# Side-chain choices in a minibinder for an acetyltransferase

The starting design is a helical minibinder of 94 residues that rests mainly against one helix of its target, L-2,4-diaminobutyric acid acetyltransferase from Amycolatopsis. All structures and outcomes here are computed predictions, with no experiment behind them.

Target sequence: MSITTHGPEPRALPGIRLRRPTIADAVAIHQLVVRSPPLDVNSVYAYLLWCRDFAATSVVAVRGNRLAGFVTGYRPPRDPATYFAWQSAVDPALTRPGLAFAMMTEVADRARRTGARFFETTVNPGNRAVVMLVRKLARHYGGAPEVSTLFESADLGGDHEPEVRYRFPLPAPGIEIDGTG

Starting design: MTEEDRRKVRAAIRIMRGFLATFFDDEVWERNREKMIKAFDEFYDALETLLEFFPEVEDEMYALLEIVVNKLANAEDKERARRRVLEILDEAER

The two are predicted to dock like this:
């Protein structure tokens, strides 16, 4: 079996469609989060609001009528030049190689087309797949991630570990990037 | 490449080989979590150095590594991907 000698997976993987979420997706997103430790589980109500209000900056991957993955994200009001990816997950039973990358480039490309110049997320350093994904995304957009503390323990009340941020630049639309993801 | 560049590439390859030879097992990872997190970060720095000089292998390398880190990939697919990464490193060292 050839592993890959033909370049990256297509953004629209065979049998999987990427689209904006709707409120009909919120329960499925919540259920996938429950199955995806160590993600913080929020209320179904939080995901309903997210699907309603942040659909344009978020994505779901569907395989038939099943949720294969999602990214929830937004443009922070205090720094609208940044796209922040809040939560993401793929369903191990439905995912395919390259799905997480395809979802992230989808939201990043939408963000850069609407004025974002930075991509930012928080990463658990022990999550090998997410560290690799973020580093691959940064390289795809022509840069490397800046790694820093987003929130110190004191900001979190003193009994919580610092939040670690990965941040990299996004080129303006019309600037060529390495590969089409 | 300059001699300095060759030294950078060889150092990166050595780091990547060491990691790939040692740290695929989820049980080993969990027993040594802090050390493995640091080792994995060093592996990615080495990978980025390698890709600076050999950008033509980038797509294949990332596709293979995605299999290696995928908890759901079967052990045979992981081992085949690991062996292919090592072959790419051998070719790049030449």
């Amino acid at each position: 079996m050839s592993i890959t000698t033909h370049g990256p997976e297509p953004r629209a993987l065979p049998g999987i469609r990427l689209r904006r979420p709707t409120i009909a997706d919120a329960v499925a997103i919540h259920q996938l989060v429950v199955r995806s430790p160590p993600l913080d589980v929020n209320s179904v109500y939080a995901y309903l609001l997210w699907c309603r209000d942040f659909a344009a900056t978020s994505v779901v991957a569907v395989r038939g009528n099943r949720l294969a993955g999602f990214v929830t994200g937004y443009r922070p009001p205090r720094d609208p030049a940044t796209y922040f990816a809040w939560q993401s997950a793929v369903d191990p039973a439905l995912t395919r190689p390259g799905l997480a990358f395809a979802m992230m480039t989808e939201v990043a490309d939408r963000a850069r087309r609407t004025g974002a110049r930075f991509f930012e997320t928080t990463v658990n350093p022990g999550n090998r797949a997410v560290v690799m994904l973020v580093r691959k995304l940064a390289r795809h957009y022509g840069g490397a991630p800046e790694v820093s503390t987003l929130f110190e323990s004191a900001d979190l009340g003193g009994d919580h570990e610092p939040e670690v941020r990965y941040r990299f630049p996004l080129p303006a639309p019309g600037i060529e990037i390495d590969g089409t993801g | 490449m300059t001699e300095e560049d060759r030294r950078k590439v060889r150092a990166a390859i050595r780091i990547m080989r060491g990691f790939l030879a040692t740290f695929f097992d989820d049980e080993v990872w969990e027993r040594n979590r802090e050390k493995m997190i640091k080792a994995f970060d060093e592996f990615y720095d080495a990978l980025e150095t390698l890709l600076e000089f050999f950008p033509e292998v980038e797509d294949e390398m990332y596709a293979l590594l995605e299999i290696v880190v995928n908890k759901l990939a079967n052990a045979e697919d992981k081992e085949r991907a690991r062996r292919r990464v090592l072959e790419i490193l051998d070719e790049a060292e030449r």

The target helix displays positively charged R128, R135 and R139 around a nonpolar M132. The binder meets R128 with D26 and W29 from helix 2, and R135 with D41, D45 and E48 from helix 3. Its Y44 joins helix 4 residues, including Y62 and V69, in covering the target's M132.

Each design is compared with the template, the best design so far, beginning with this one. All changes are in the binder.

## E48S

Problem: Does E48S make this binder stickier to the target?

Solution: No, it is predicted to be far less sticky. E48, on helix 3, forms a salt bridge with target R135, and with serine the binder cannot be placed reliably. A short, neutral side chain probably cannot replace that attraction. The template keeps E48.

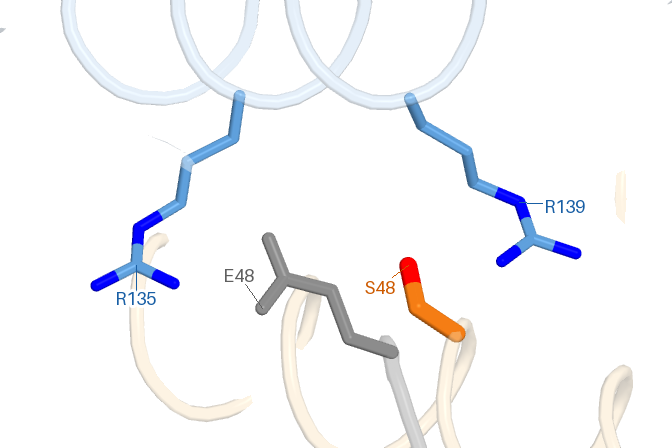
E48S overlaid on the template's pose, with the old side chain gray, the new one orange, and target R135 and R139 blue. Each close-up shows one of several predicted models, with close polar atoms joined by dashes; some don't hold up in repeat predictions, and the text doesn't count them.

## W29Y/P55W

Problem: Is the W29Y/P55W variant predicted to strengthen or weaken binding?

Solution: It is predicted to weaken it greatly. W29 lies against target G126 and R128, while P55, on helix 4, has no lasting contact with the target. The variant has no dependable placement. Either a smaller ring at 29 or added bulk at 55 could be responsible, and neither change is kept.

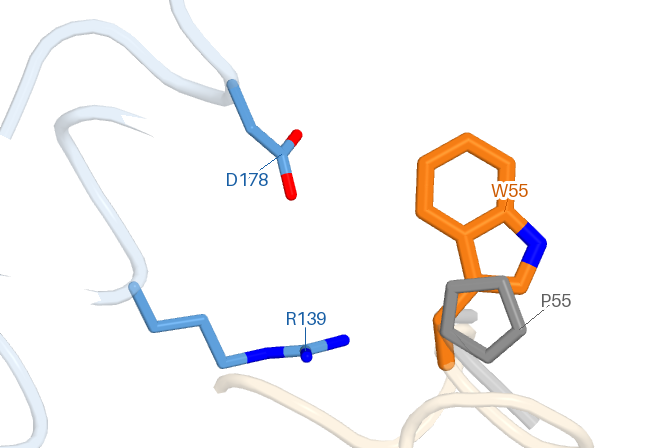
P55W overlaid on the template's pose, with target R139 and D178.

## L51F

Problem: Would L51F be considered an affinity-maturing change?

Solution: No, predicted affinity stays flat. L51, on helix 3, leans on target R139, whereas phenylalanine finds no steady partner. The binder shifts, and its E66 stops packing against target M132. The contacts do not explain why these losses cost so little. The template stands.

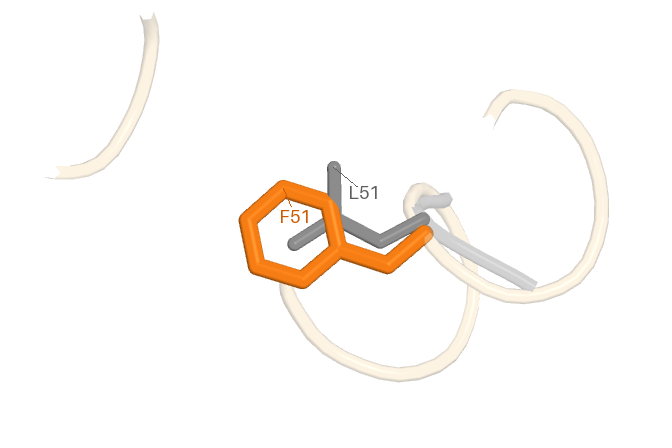
L51F, with the old binder overlaid on the new pose and no target residue near enough to draw.

## W29F

Problem: Does W29F make this binder stickier?

Solution: No, it is modelled as less sticky, and its position on the target becomes uncertain. Phenylalanine is aromatic too, but may be too small to cover target G126 and R128 as tryptophan's fused rings do. W29 stays on helix 2.

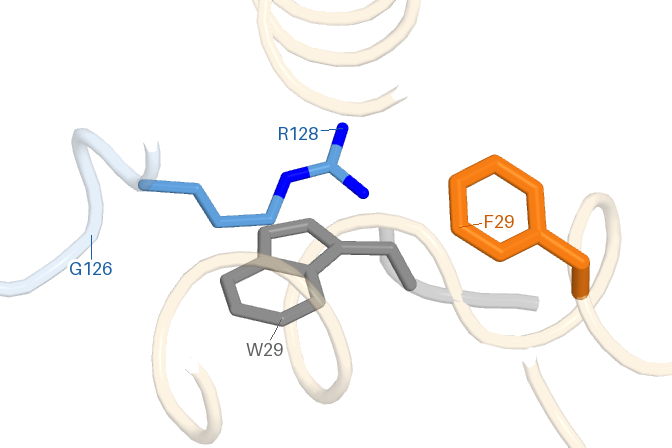
W29F overlaid on the template's pose, with target G126 and R128.

## E48Y

Problem: Is E48Y expected to strengthen or weaken binding?

Solution: It is expected to weaken it sharply. Tyrosine removes the charge that pairs with target R135, and no convincing complex emerges. Since small serine and large tyrosine both fare badly, the missing charge is a likelier cause than size alone. The template is unchanged.

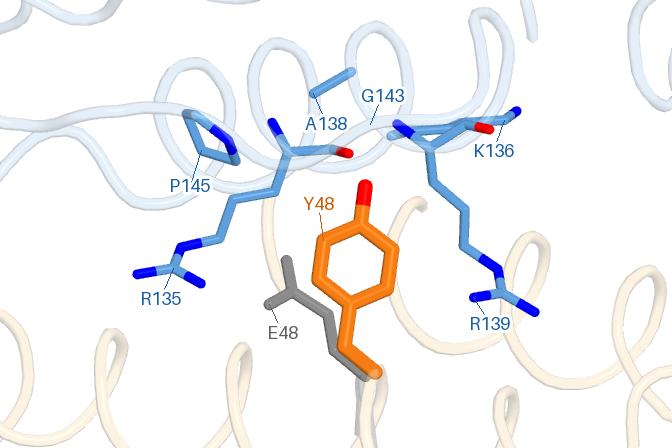
E48Y overlaid on the template's pose, with target residues including R135, K136 and R139.

## F40E

Problem: Would F40E count as an affinity-maturing change?

Solution: Yes, predicted affinity rises greatly. On helix 3, F40 rests against target R128, while the new glutamate lies against target V131. An acid may suit this arginine-rich neighbourhood better than a nonpolar ring, although E40 shows no salt bridge and the contacts alone do not explain so large a gain. This design becomes the template.

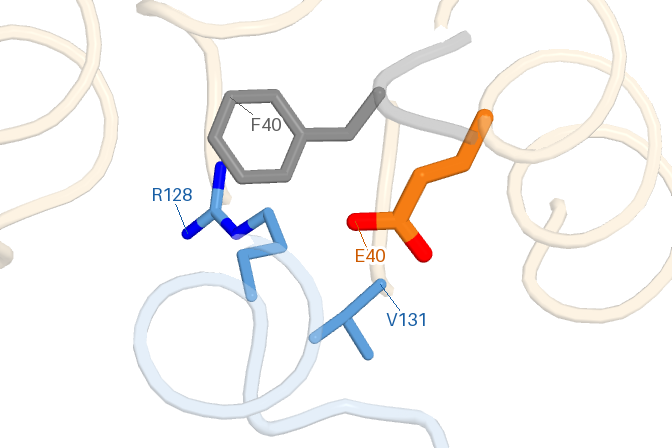
F40E with target R128 and V131.

## Y62N

Problem: Does Y62N make the binder stickier to the target?

Solution: No, it is computed to be much less sticky. Y62, on helix 4, lies across target M132 and K136, which asparagine only grazes. Binder D26 also loses its salt bridge to target R128, and binder E40 leaves target V131. The broad ring probably helps seat the whole binder, and the template retains it.

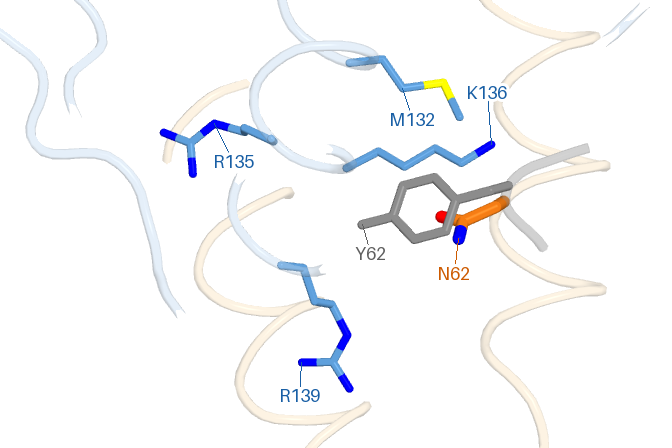
Y62N with target M132, R135, K136 and R139.

## Y44D

Problem: Is Y44D predicted to strengthen or weaken binding?

Solution: It is predicted to weaken it severely. From helix 3, Y44 covers target V131, M132 and R135. Aspartate keeps only R135, gaining a salt bridge there, while binder E40 loses its contact with V131. A new charge pair apparently cannot repay the lost nonpolar packing. Y44 stays.

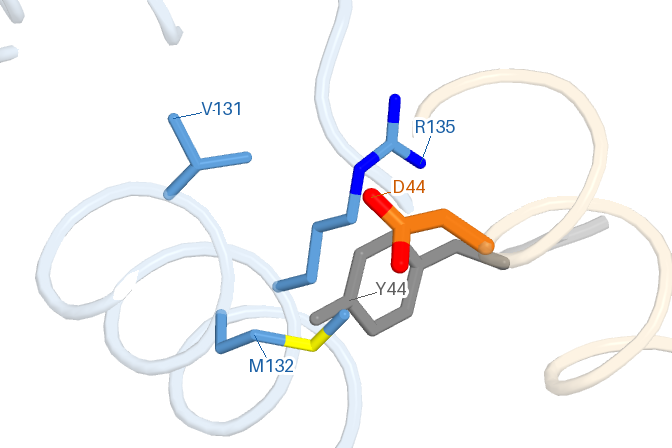
Y44D with target V131, M132 and R135.

## E48D

Problem: Would E48D be considered affinity-maturing?

Solution: Yes, it improves predicted affinity. In this template E48 forms a salt bridge with target R139, while the shorter aspartate only brushes target R139 and A144, so the contacts do not account for the gain. Perhaps a compact acid fits more easily while keeping negative charge near the arginines. D48 joins E40 in the template.

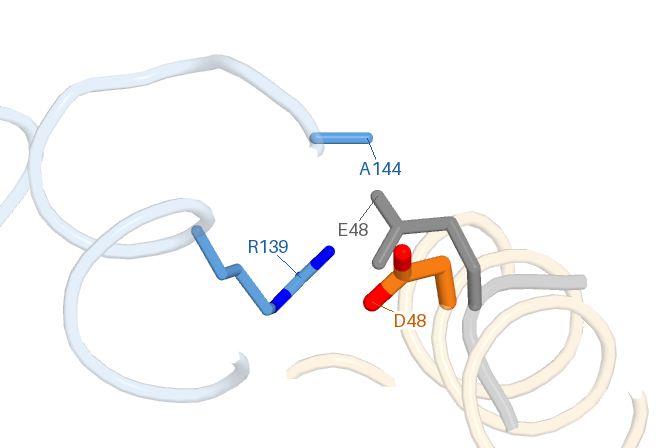
E48D with target R139 and A144.

## D48F

Problem: Does D48F make this binder stickier?

Solution: No, it is predicted to be less sticky. Phenylalanine presses against target R135 and R139, and binder E40 gains a salt bridge to R135 and a hydrogen bond to target Y166. However, binder D45 loses its bridge to R135, and binder E58 and L72 lose packing. Again, position 48 seems to prefer an acid, and D48 remains.

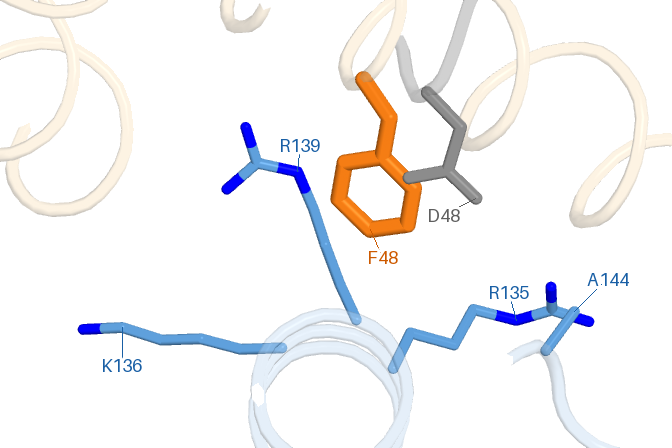
D48F with target R135, K136, R139 and A144.

## D41E

Problem: Is D41E expected to strengthen or weaken binding?

Solution: Neither; predicted binding stays about the same. D41, on helix 3, sits against target R135 in a salt bridge, while the longer glutamate only skims target R135 and V147. That bridge may be dispensable because other acids lie nearby. The template keeps D41.

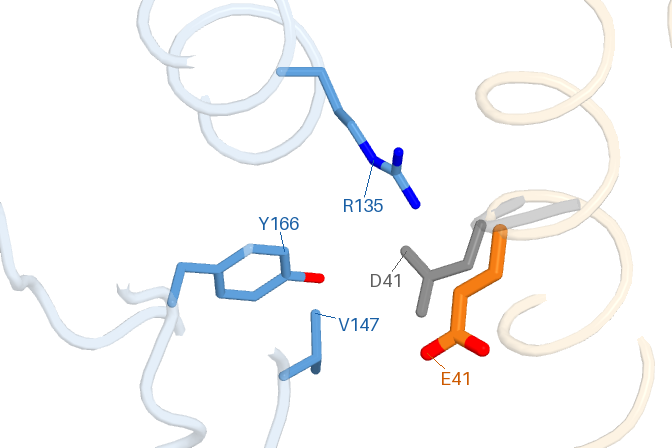
D41E with target R135, V147 and Y166.

## E52D/L72Y

Problem: Would E52D/L72Y count as an affinity-maturing pair of changes?

Solution: Yes, computed affinity improves. On helix 3, E52 hardly reaches target R139, but D52 forms a salt bridge with it. At loop position 72, tyrosine rests on target P92 as leucine does. Binder Y44 and D48 gain backbone hydrogen bonds to target R135 and R139 respectively, while binder D41 loses its bridge to R135.

Closer pairing with R139 is a plausible cause, but the ring at 72 may also help, and neither change is tested alone. Both enter the template.

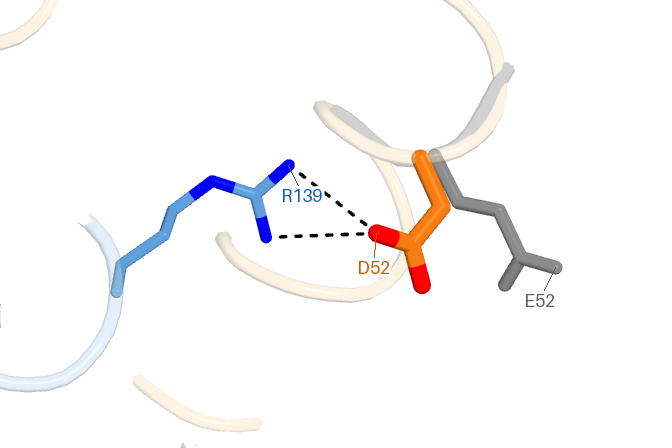
E52D with target R139.

## D41Y

Problem: Does D41Y make the binder stickier to the target?

Solution: No, it is modelled as about equally sticky. D41 now makes only glancing contact with target R135 and Y166, and tyrosine settles against target V147 instead. Together with D41E, this suggests a tolerant position. The template is unchanged.

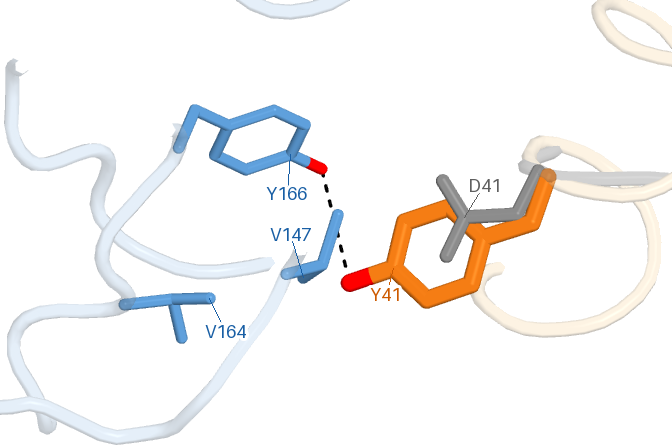
D41Y with target V147, V164 and Y166.

## Y62L/L65F

Problem: Is the Y62L/L65F variant predicted to strengthen or weaken binding?

Solution: It is predicted to weaken it greatly. On helix 4, Y62 covers target M132 and K136, while L65 just touches M132. With both changed, the binder finds no reliable seat. Losing the ring at 62 would fit the result for Y62N, though crowding by F65 could contribute. Neither change is kept.

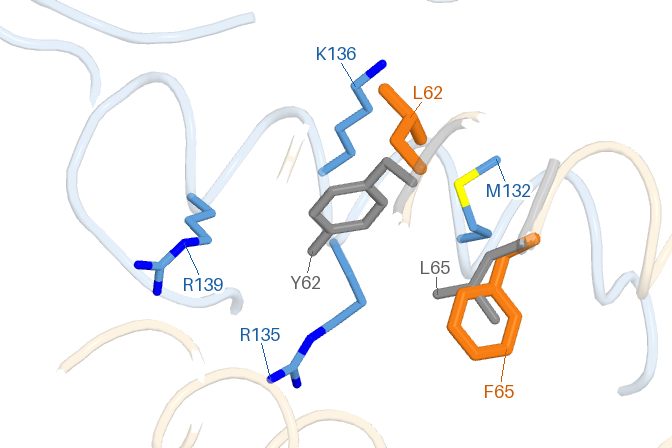
Y62L/L65F overlaid on the template's pose, with target M132, R135, K136 and R139.

## E40F/D48E

Problem: Would E40F/D48E be considered affinity-maturing?

Solution: No, it erodes predicted affinity. F40 keeps contact with target V131 and adds target R128. D48, which in this template bridges target R135 and R139 and has a backbone hydrogen bond to R139, gives way to a glutamate that pairs only with R135.

The binder shifts: its D41 regains a bridge to R135, but its R33 and Y44 lose hydrogen bonds and its L51 leaves R139. The result agrees with the earlier single changes at 40 and 48, without showing how the cost divides. The template stands.

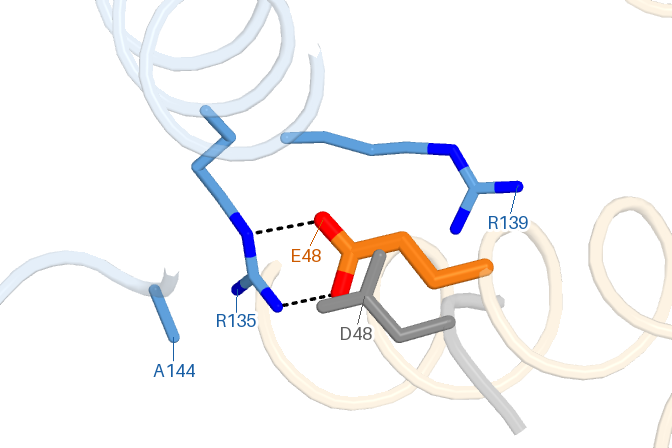
D48E with target R135, R139 and A144.

## F40E/E48D/E52D/L72Y

The best design overall carries F40E/E48D/E52D/L72Y. It is predicted to bind far better than the start, with a confidently modelled interface.

Final design: MTEEDRRKVRAAIRIMRGFLATFFDDEVWERNREKMIKAEDEFYDALDTLLDFFPEVEDEMYALLEIVVNKYANAEDKERARRRVLEILDEAER

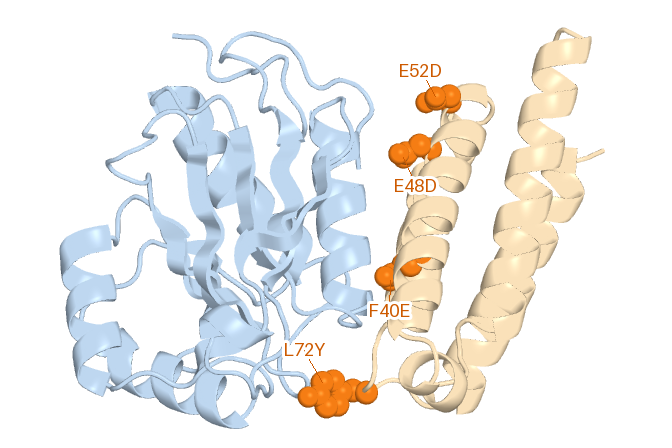
The whole final complex, with the target pale blue, the binder pale orange and the side chains that differ from the start as orange spheres.

## What this target wants from a binder

The predictions favor aromatic cover for the nonpolar parts of the site. Binder Y44 spans target V131, M132 and R135, binder Y62 covers M132 and K136, and binder W29 lies on G126 and R128. Binder V69 and Y72 extend the packing to target A129 and P92 respectively.

Around this core they favor acids facing the target's arginines: D26 for R128, D45 and D48 for R135, and D48, D52 and E58 for R139. Aspartate is the preferred acid at 48, and glutamate does far better than phenylalanine at 40. D52 and Y72 are supported only as a pair, while positions 41 and 51 tolerate the changes tried.

The predictions argue against removing the charge at 48 or shrinking the aromatic side chains at 29, 44 and 62. Even on this positively charged surface, they favor keeping a well-seated ring such as Y44 over trading it for another salt bridge.